Side-chain replacements in a minibinder for ribosomal protein eL18

The target is large ribosomal subunit protein eL18 from a Euryarchaeota archaeon.

Target sequence: MPIPLKTNPELDRTVRELKALSREHGAPIWRAVAERLAGPRRNWPEVNLSRVARHAPKGSTVVVPGVLLSSGTLSVPITVGAFRASGAARRKVEAAGGHALSLLDFARQHPKGAGVRILG

Starting binder sequence: ESYNAEVFKDLDKYYVEFYKVENGEPVEMYRVDKKIYEELKEKQKNGGFKSDNEWYYYVKDFIESQ

The two are predicted to dock like this:
């Protein structure tokens, strides 16, 4: 039975945990990402794979504080974290040998944010 | 205006969020059972929906029928 909610619990938790991670590891990137997500959704970046491919060399780590979309081609392995990712975008990232992670999983694997590129 | 629905899982709980496409503004949010989640994910994959709006109305009708 569907239960109506007033807010998105996943978004709320993601924002809180990113801020906590930022404090714990002295990594201001995670507070910056959290503040982007807590702001108006119309300001969230929507980043296609063509843009990822243009800006991210093989083996790089990229975070999108918003939505990853699937338009374009990705032919090198990239680890990408995003709050939302289309199924097609996720499949293309993994087909290229990379990893499409949830934003929290991505941040926990890079807690100090070293070398992480923000797109959007 | 165009709308969309996102069906997702978080921490062993399942959700449906409806939102406006143009600005991402949330419209409605539901916690759902695993059965509903799985049925909607399967339909999204196989349903042949032509637009976000078509998917939105399908999901909205589905939720209301539960």
């Amino acid at each position: 039975m569907p239960i109506p909610l007033k807010t998105n619990p996943e978004l709320d938790r993601t924002v809180r945990e990113l801020k906590a991670l930022s404090r714990e590891h002295g990594a201001p990137i995670w507070r910056a990402v959290a503040e982007r997500l807590a702001g108006p959704r119309r300001n969230w970046p929507e980043v296609n794979l063509s843009r990822v491919a243009r800006h991210a060399p093989k083996g790089s780590t990229v975070v999108v504080p918003g939505v990853l979309l699937s338009s374009g081609t990705l032919s090198v392995p990239i680890t990408v974290g995003a709050f939302r990712a289309s199924g097609a975008a996720r499949r293309k990232v993994e087909a290229a040998g990379g990893h499409a992670l949830s934003l929290l999983d991505f941040a926990r694997q890079h807690p100090k944010g070293a070398g992480v590129r923000i797109l959007g | 205006e165009s709308y969309n629905a996102e069906v997702f899982k978080d921490l062993d709980k399942y959700y449906v969020e409806f939102y406006k496409v143009e600005n991402g503004e949330p419209v409605e949010m539901y916690r759902v059972d695993k059965k509903i989640y799985e049925e909607l994910k399967e339909k999204q994959k196989n349903g042949g929906f032509k637009s976000d709006n078509e998917w939105y109305y399908y999901v909205k009708d589905f939720i209301e029928s539960q």

All structures and binding effects described here are computed predictions, not measurements.

The first variant, Gln66→Leu, alters the binder's last residue, which rests against target Pro2. The replacement is expected to lower affinity. No reliable complex emerges, so the cause is unclear, although a greasy side chain may be poorly suited to a chain end.

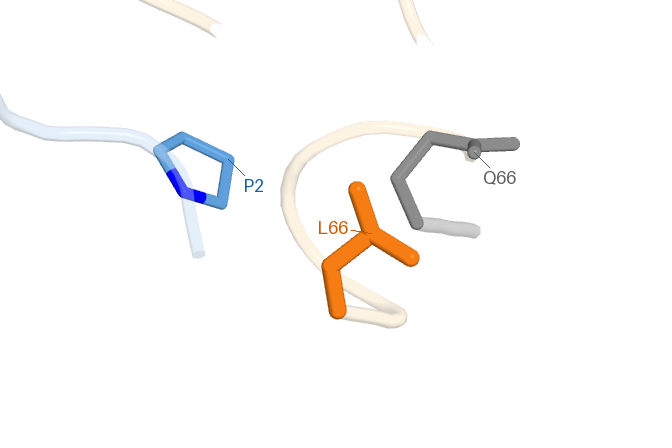
Gln66→Leu beside target Pro2, with the old side chain in gray, the new one in orange and target residues in blue. Each close-up shows one of several predicted models, with close polar atoms joined by dashes; the discussion ignores those that don't recur across predictions.

Arg31→Ile falls in the binder's third strand, where arginine forms a backbone hydrogen bond with target Ile3 and lies against Leu5. With isoleucine in place, predicted binding is weaker than for the running best, still the starting design. The binder's placement becomes uncertain, perhaps because branching near the backbone crowds the paired chains.

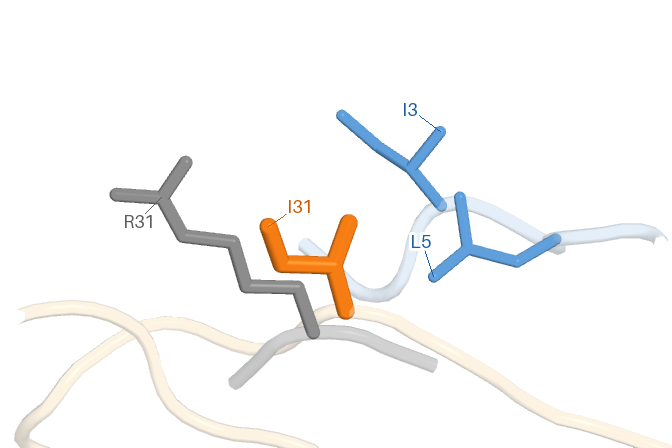
Arg31→Ile with target Ile3 and Leu5.

Met29, in the same strand, pairs its backbone with target Leu5 and touches Leu5 and Asn8. When it comes to Met29→Ile, modelled binding improves, and this variant becomes the running best. The contacts persist, suggesting that a less flexible, strand-favoring side chain steadies the existing arrangement.

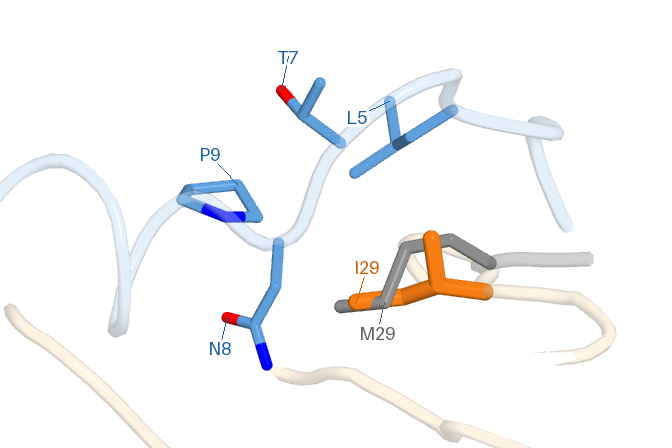
Met29→Ile with target Leu5, Thr7, Asn8 and Pro9.

Tyr19→Met changes a residue of the binder's second strand that has no consistent contact with the target. It is expected to raise affinity greatly and is carried forward alongside Ile29. Methionine makes no lasting contact either, so the contacts leave the gain unexplained.

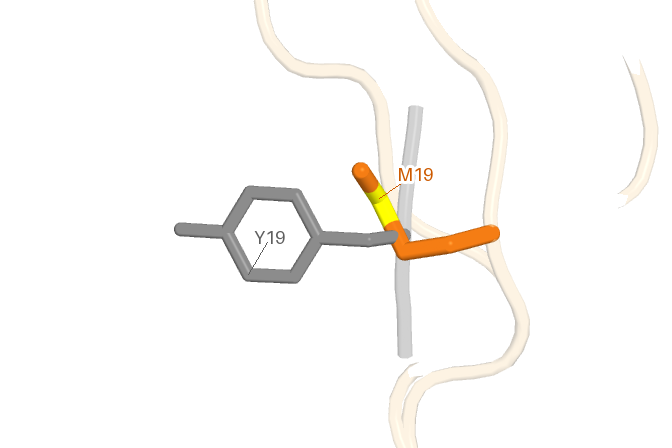
Tyr19→Met, with no target residue near enough to be drawn.

Tyr15→Leu removes a second-strand ring that lies against target Leu5 and Pro9. With leucine in place, predicted binding is much weaker than for the running best, and the complex cannot be modelled with confidence. Aromatic rings stack well against proline, and an aliphatic side chain probably covers this patch less well.

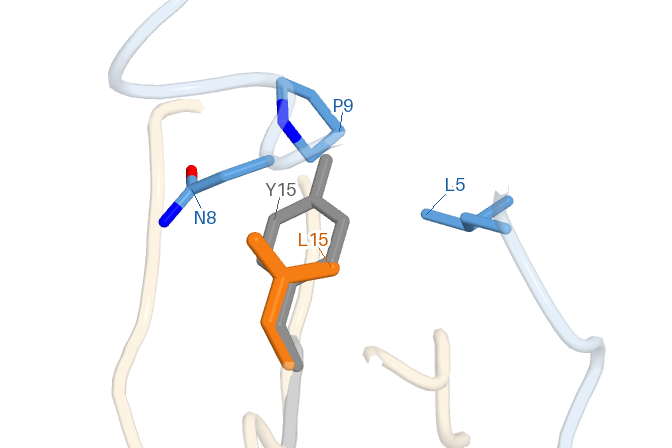
Tyr15→Leu overlaid on the earlier complex, with target Leu5, Asn8 and Pro9.

The next variant combines Leu11→Asp, Tyr15→Ile and Tyr30→His. In the running best, Leu11 touches target Arg13, Tyr15 covers Leu5 and Pro9, and Tyr30 lies along Pro2, Ile3 and Pro4. Computed binding gets far worse, with no dependable binding mode. Loss of the ring at position 15 may contribute, but the three effects cannot be separated.

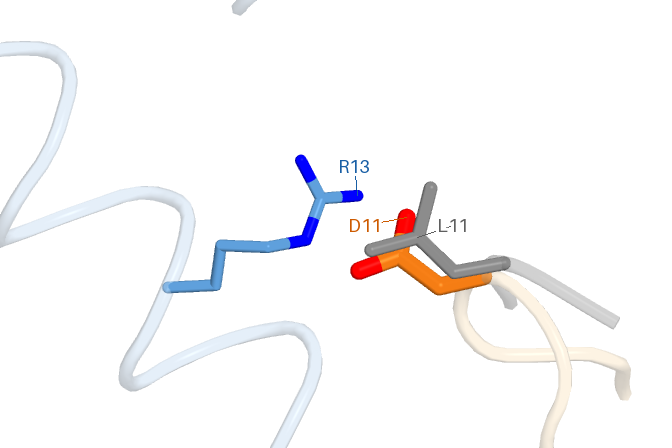
Leu11→Asp overlaid on the earlier complex, with target Arg13.

Phe8→Asp affects the binder's first strand, where phenylalanine leans on target Glu10. This replacement is expected to lower affinity sharply. No convincing complex forms in the model, plausibly because aspartate gives up the ring's packing surface and brings a negative charge close to the glutamate.

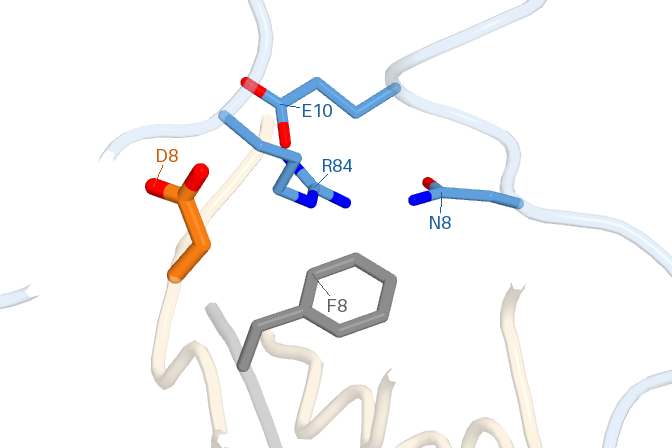
Phe8→Asp with target Asn8, Glu10 and Arg84.

Further back along that strand, Glu6→Phe replaces a residue that touches target Arg84 and forms a salt bridge with it. With phenylalanine in place, predicted binding is weaker than for the running best. The new ring and binder Phe8 both meet Arg84, while binder Asn23 loses target Arg42 and binder Ile29 loses target Thr7. In this setting, the added packing apparently does not repay the lost charge pair and contacts.

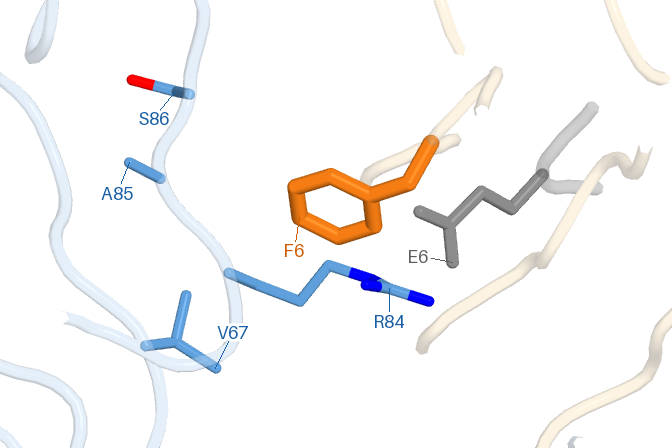
Glu6→Phe with target Val67, Arg84, Ala85 and Ser86.

Ile29→Leu exchanges one isomer for another at a binder position that now touches target Leu5, Thr7 and Asn8 and still bonds to the Leu5 backbone. Here modelled binding gets worse. Leucine keeps all these contacts, so the difference may lie in shape, since isoleucine branches nearer the backbone and favors a strand more strongly.

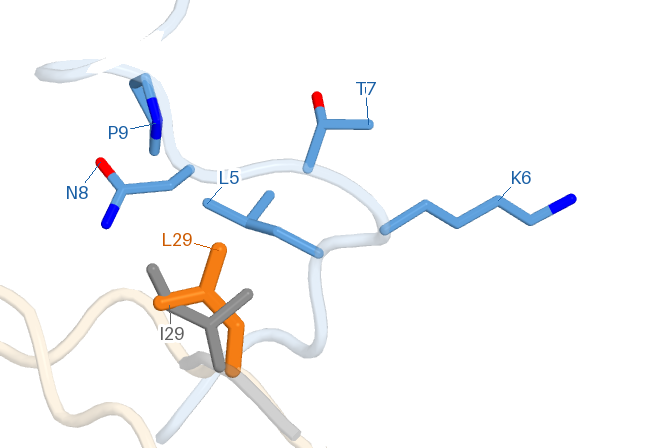
Ile29→Leu with target Leu5 through Pro9.

Arg31→Asp reverses the charge of a binder residue that now touches target Ile3 and Leu5 and pairs with the Ile3 backbone. It is expected to lower affinity substantially. Aspartate retains only the Leu5 contact. Binder Val32 and Ile36 also leave target Pro2, and Ile29 leaves Thr7, although binder Glu64 reaches target Met1. Aspartate is a poor strand former and probably loosens the pairing with the target's N-terminal segment.

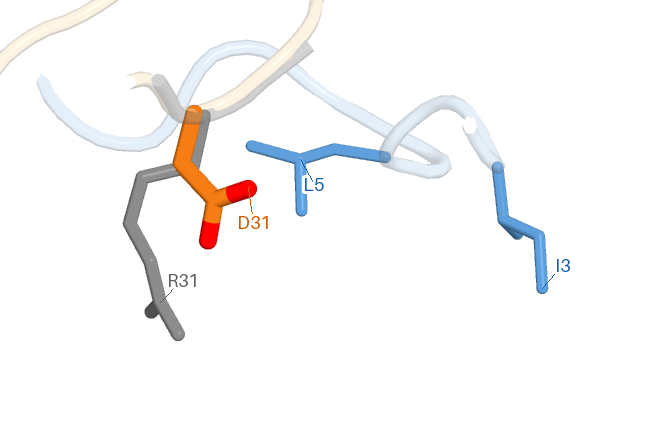
Arg31→Asp with target Ile3 and Leu5.

Ile29→Ala trims the binder side chain that lies against target Leu5, Thr7 and Asn8. With alanine in place, predicted binding is far weaker than for the running best, and the binder finds no well-defined position. A methyl group is probably too small to fill this site and support the backbone bond to Leu5.

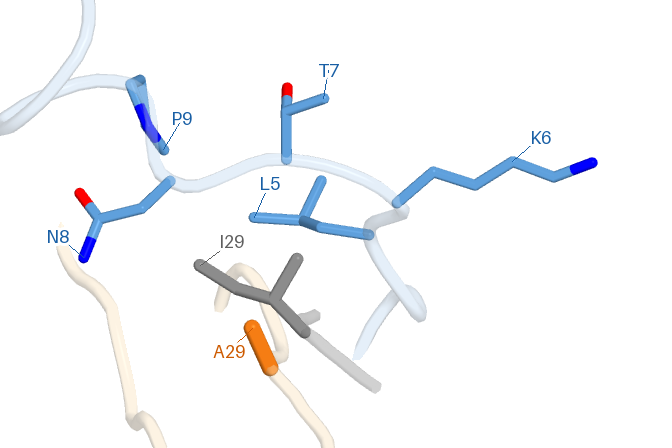
Ile29→Ala with target Leu5 through Pro9.

Leu11 sits in a binder loop against target Arg13. When it comes to Leu11→Tyr, computed binding gets much worse. Tyrosine keeps the contact and even adds a hydrogen bond to Arg13, so the contacts do not account for the loss. The loop may simply accommodate leucine better.

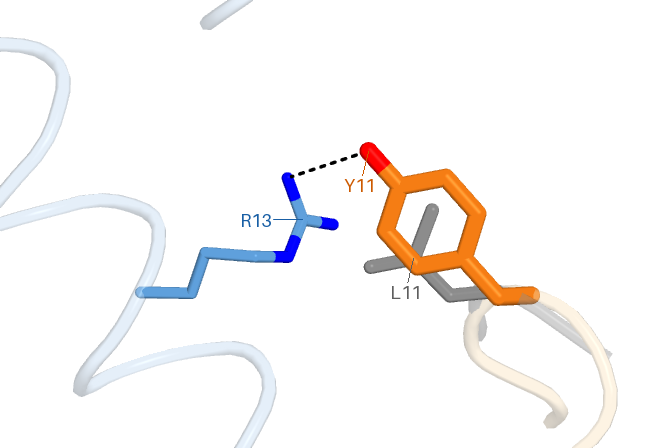
Leu11→Tyr with target Arg13.

Arg31→Ala shortens the binder side chain that touches target Ile3 and Leu5. It is expected to leave affinity about intact, and the running best keeps its arginine. Alanine loses the packing against Ile3 but preserves the backbone bond and the Leu5 contact, while binder Asn23 gains a backbone bond to target Arg42. Position 31 thus seems to need undisturbed backbone pairing more than a positive charge.

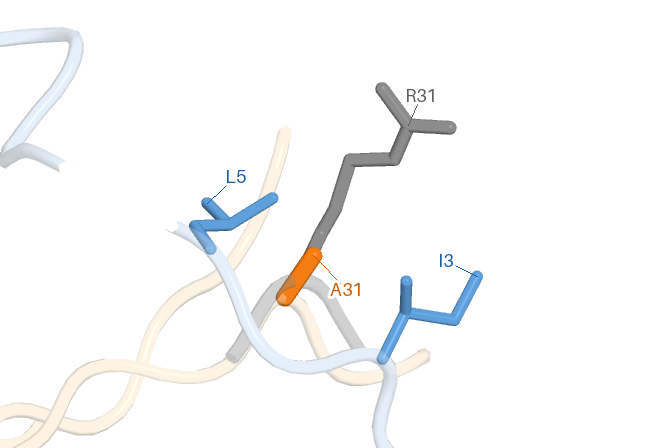
Arg31→Ala with target Ile3 and Leu5.

Phe8→Leu, Tyr15→Val and Asn23→Ala are made together, at binder positions that touch target Glu10, the Leu5 and Pro9 patch, and Arg42, respectively. With these in place, predicted binding is much weaker than for the running best, and no trustworthy complex results. The loss fits a need for rings at positions 8 and 15, though no replacement is isolated.

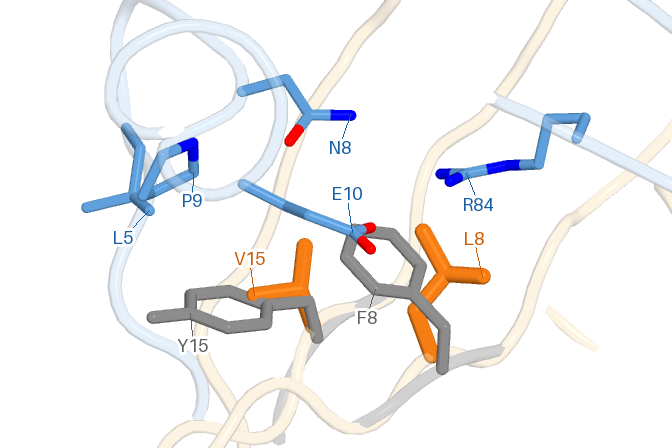
Phe8→Leu and Tyr15→Val overlaid on the earlier complex, with target Leu5, Asn8, Pro9, Glu10 and Arg84.

Another variant joins Glu17→Trp, Tyr30→Ile and Ile63→Glu. Binder Glu17 forms a hydrogen bond with target Asn8 and a salt bridge with Arg41, Tyr30 lines target Pro2 through Pro4, and Ile63, in the second helix, touches Pro2. Modelled binding gets far worse, and the docking is unreliable. Lost polar pairing and poorer nonpolar cover for Pro2 could each play a part.

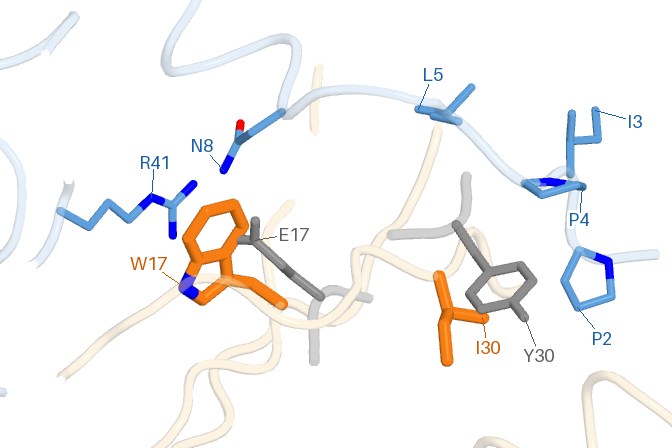
Glu17→Trp and Tyr30→Ile overlaid on the earlier complex, with target Pro2 through Leu5, Asn8 and Arg41.

Asp10→Arg alters a binder residue that forms a salt bridge with target Arg13 but also lies against the like-charged target Glu10. The replacement is expected to lower affinity markedly, and it yields no credible complex. Although arginine could in principle pair with the glutamate, it would repel Arg13, which seems to be the more important partner.

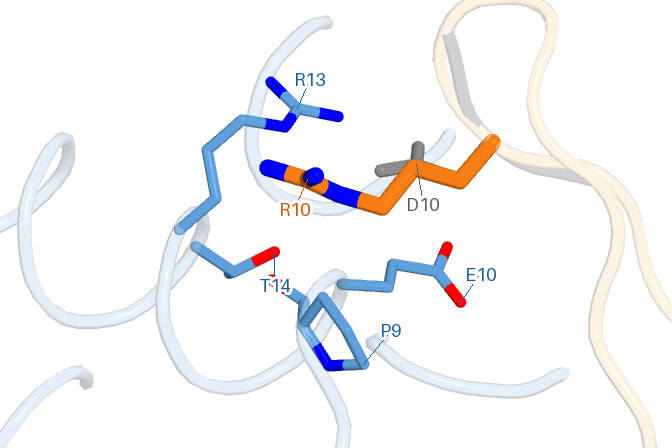
Asp10→Arg overlaid on the earlier complex, with target Pro9, Glu10, Arg13 and Thr14.

Leu11→Lys, Tyr30→Ile and Arg31→Asp together change the binder residues facing target Arg13 and the stretch from Pro2 to Leu5. With all three in place, predicted binding is far weaker than for the running best, and the binder's position is unresolved. Asp31 is very costly alone and might suffice, leaving the effects of the other two unknown.

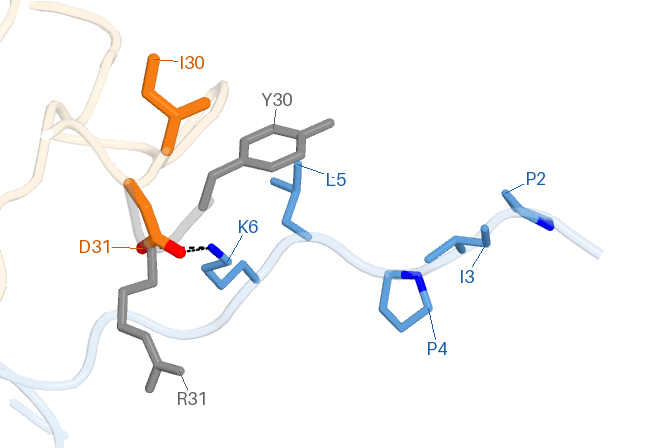
Arg31→Asp and Tyr30→Ile with target Pro2 through Lys6.

Asn4→Leu, Glu6→Phe and Asn53→Ser make up the next variant. Binder Asn4, in the first strand, and Asn53, in the second helix, have no consistent target contacts, while Glu6 forms its salt bridge with target Arg84. Computed binding gets better, and all three are kept. Leu4 now touches target Ser86 and Phe6 lies against Arg84 and Ala85, while Ser53 still makes no lasting contact.

Elsewhere, binder Met19 reaches target Arg41 and Val67, and binder Val21 meets target Glu46 and Leu69. Binder Glu17 and Pro26 lose their interactions with target Arg41, as does binder Asn23 with Arg42. The binder appears to settle onto a broader nonpolar surface. Since Phe6 alone is unfavorable, the gain presumably needs one or both of its companions.

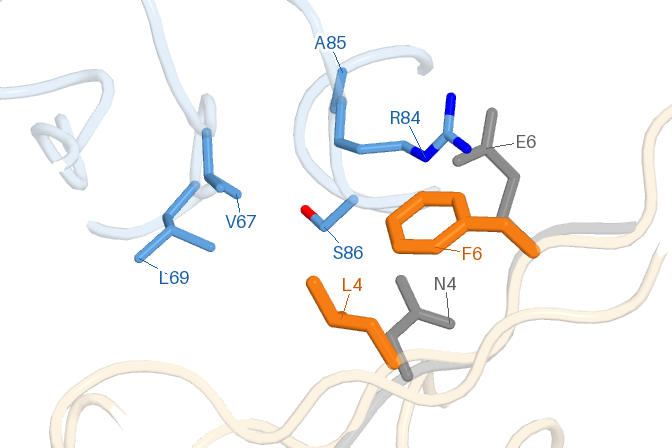
Glu6→Phe and Asn4→Leu, with the earlier binder overlaid on the new complex, near target Val67, Leu69, Arg84, Ala85 and Ser86.

This last variant is the best overall, carrying Asn4→Leu, Glu6→Phe, Tyr19→Met, Met29→Ile and Asn53→Ser. Its interface is modelled with confidence, and it is predicted to bind far better than the starting design.

Final binder sequence: ESYLAFVFKDLDKYYVEFMKVENGEPVEIYRVDKKIYEELKEKQKNGGFKSDSEWYYYVKDFIESQ

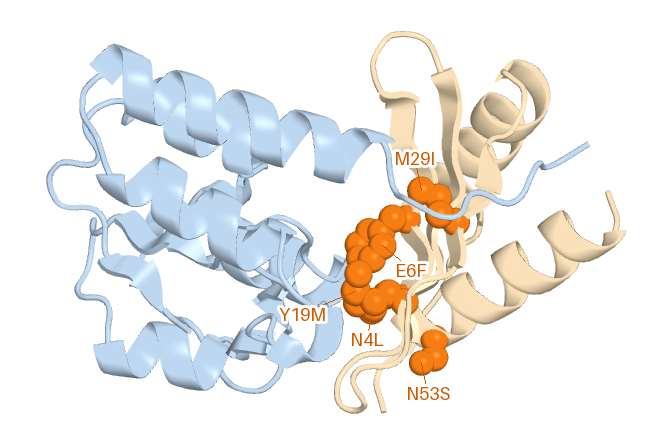
The final complex, with the target in pale blue, the binder in pale orange and side chains that differ from the start as orange spheres.

For this target, the predictions favor a binder strand that pairs with the backbone of target Ile3 and Leu5. Binder position 29 does best with isoleucine, ahead of methionine, leucine and especially alanine, whereas position 31 accepts arginine or alanine but disfavors isoleucine and aspartate. Binder Tyr30, Val32, Ile36, Ile63 and Gln66 surround target Pro2, though only Gln66 is tested alone, and it outperforms leucine.

Along the target helix bearing Pro9, Glu10 and Arg13, the models prefer aromatic rings at binder positions 8 and 15, aspartate at 10 and leucine at 11. Binder Glu17 supplies a polar partner for target Asn8 and, in the final complex, Arg84. Methionine is strongly preferred to tyrosine at binder position 19, and Phe6 is favored only in the company of Leu4 and Ser53. The changes to avoid are those predicted to disturb the strand pairing, remove the rings at 8 or 15, or set a positive charge opposite target Arg13.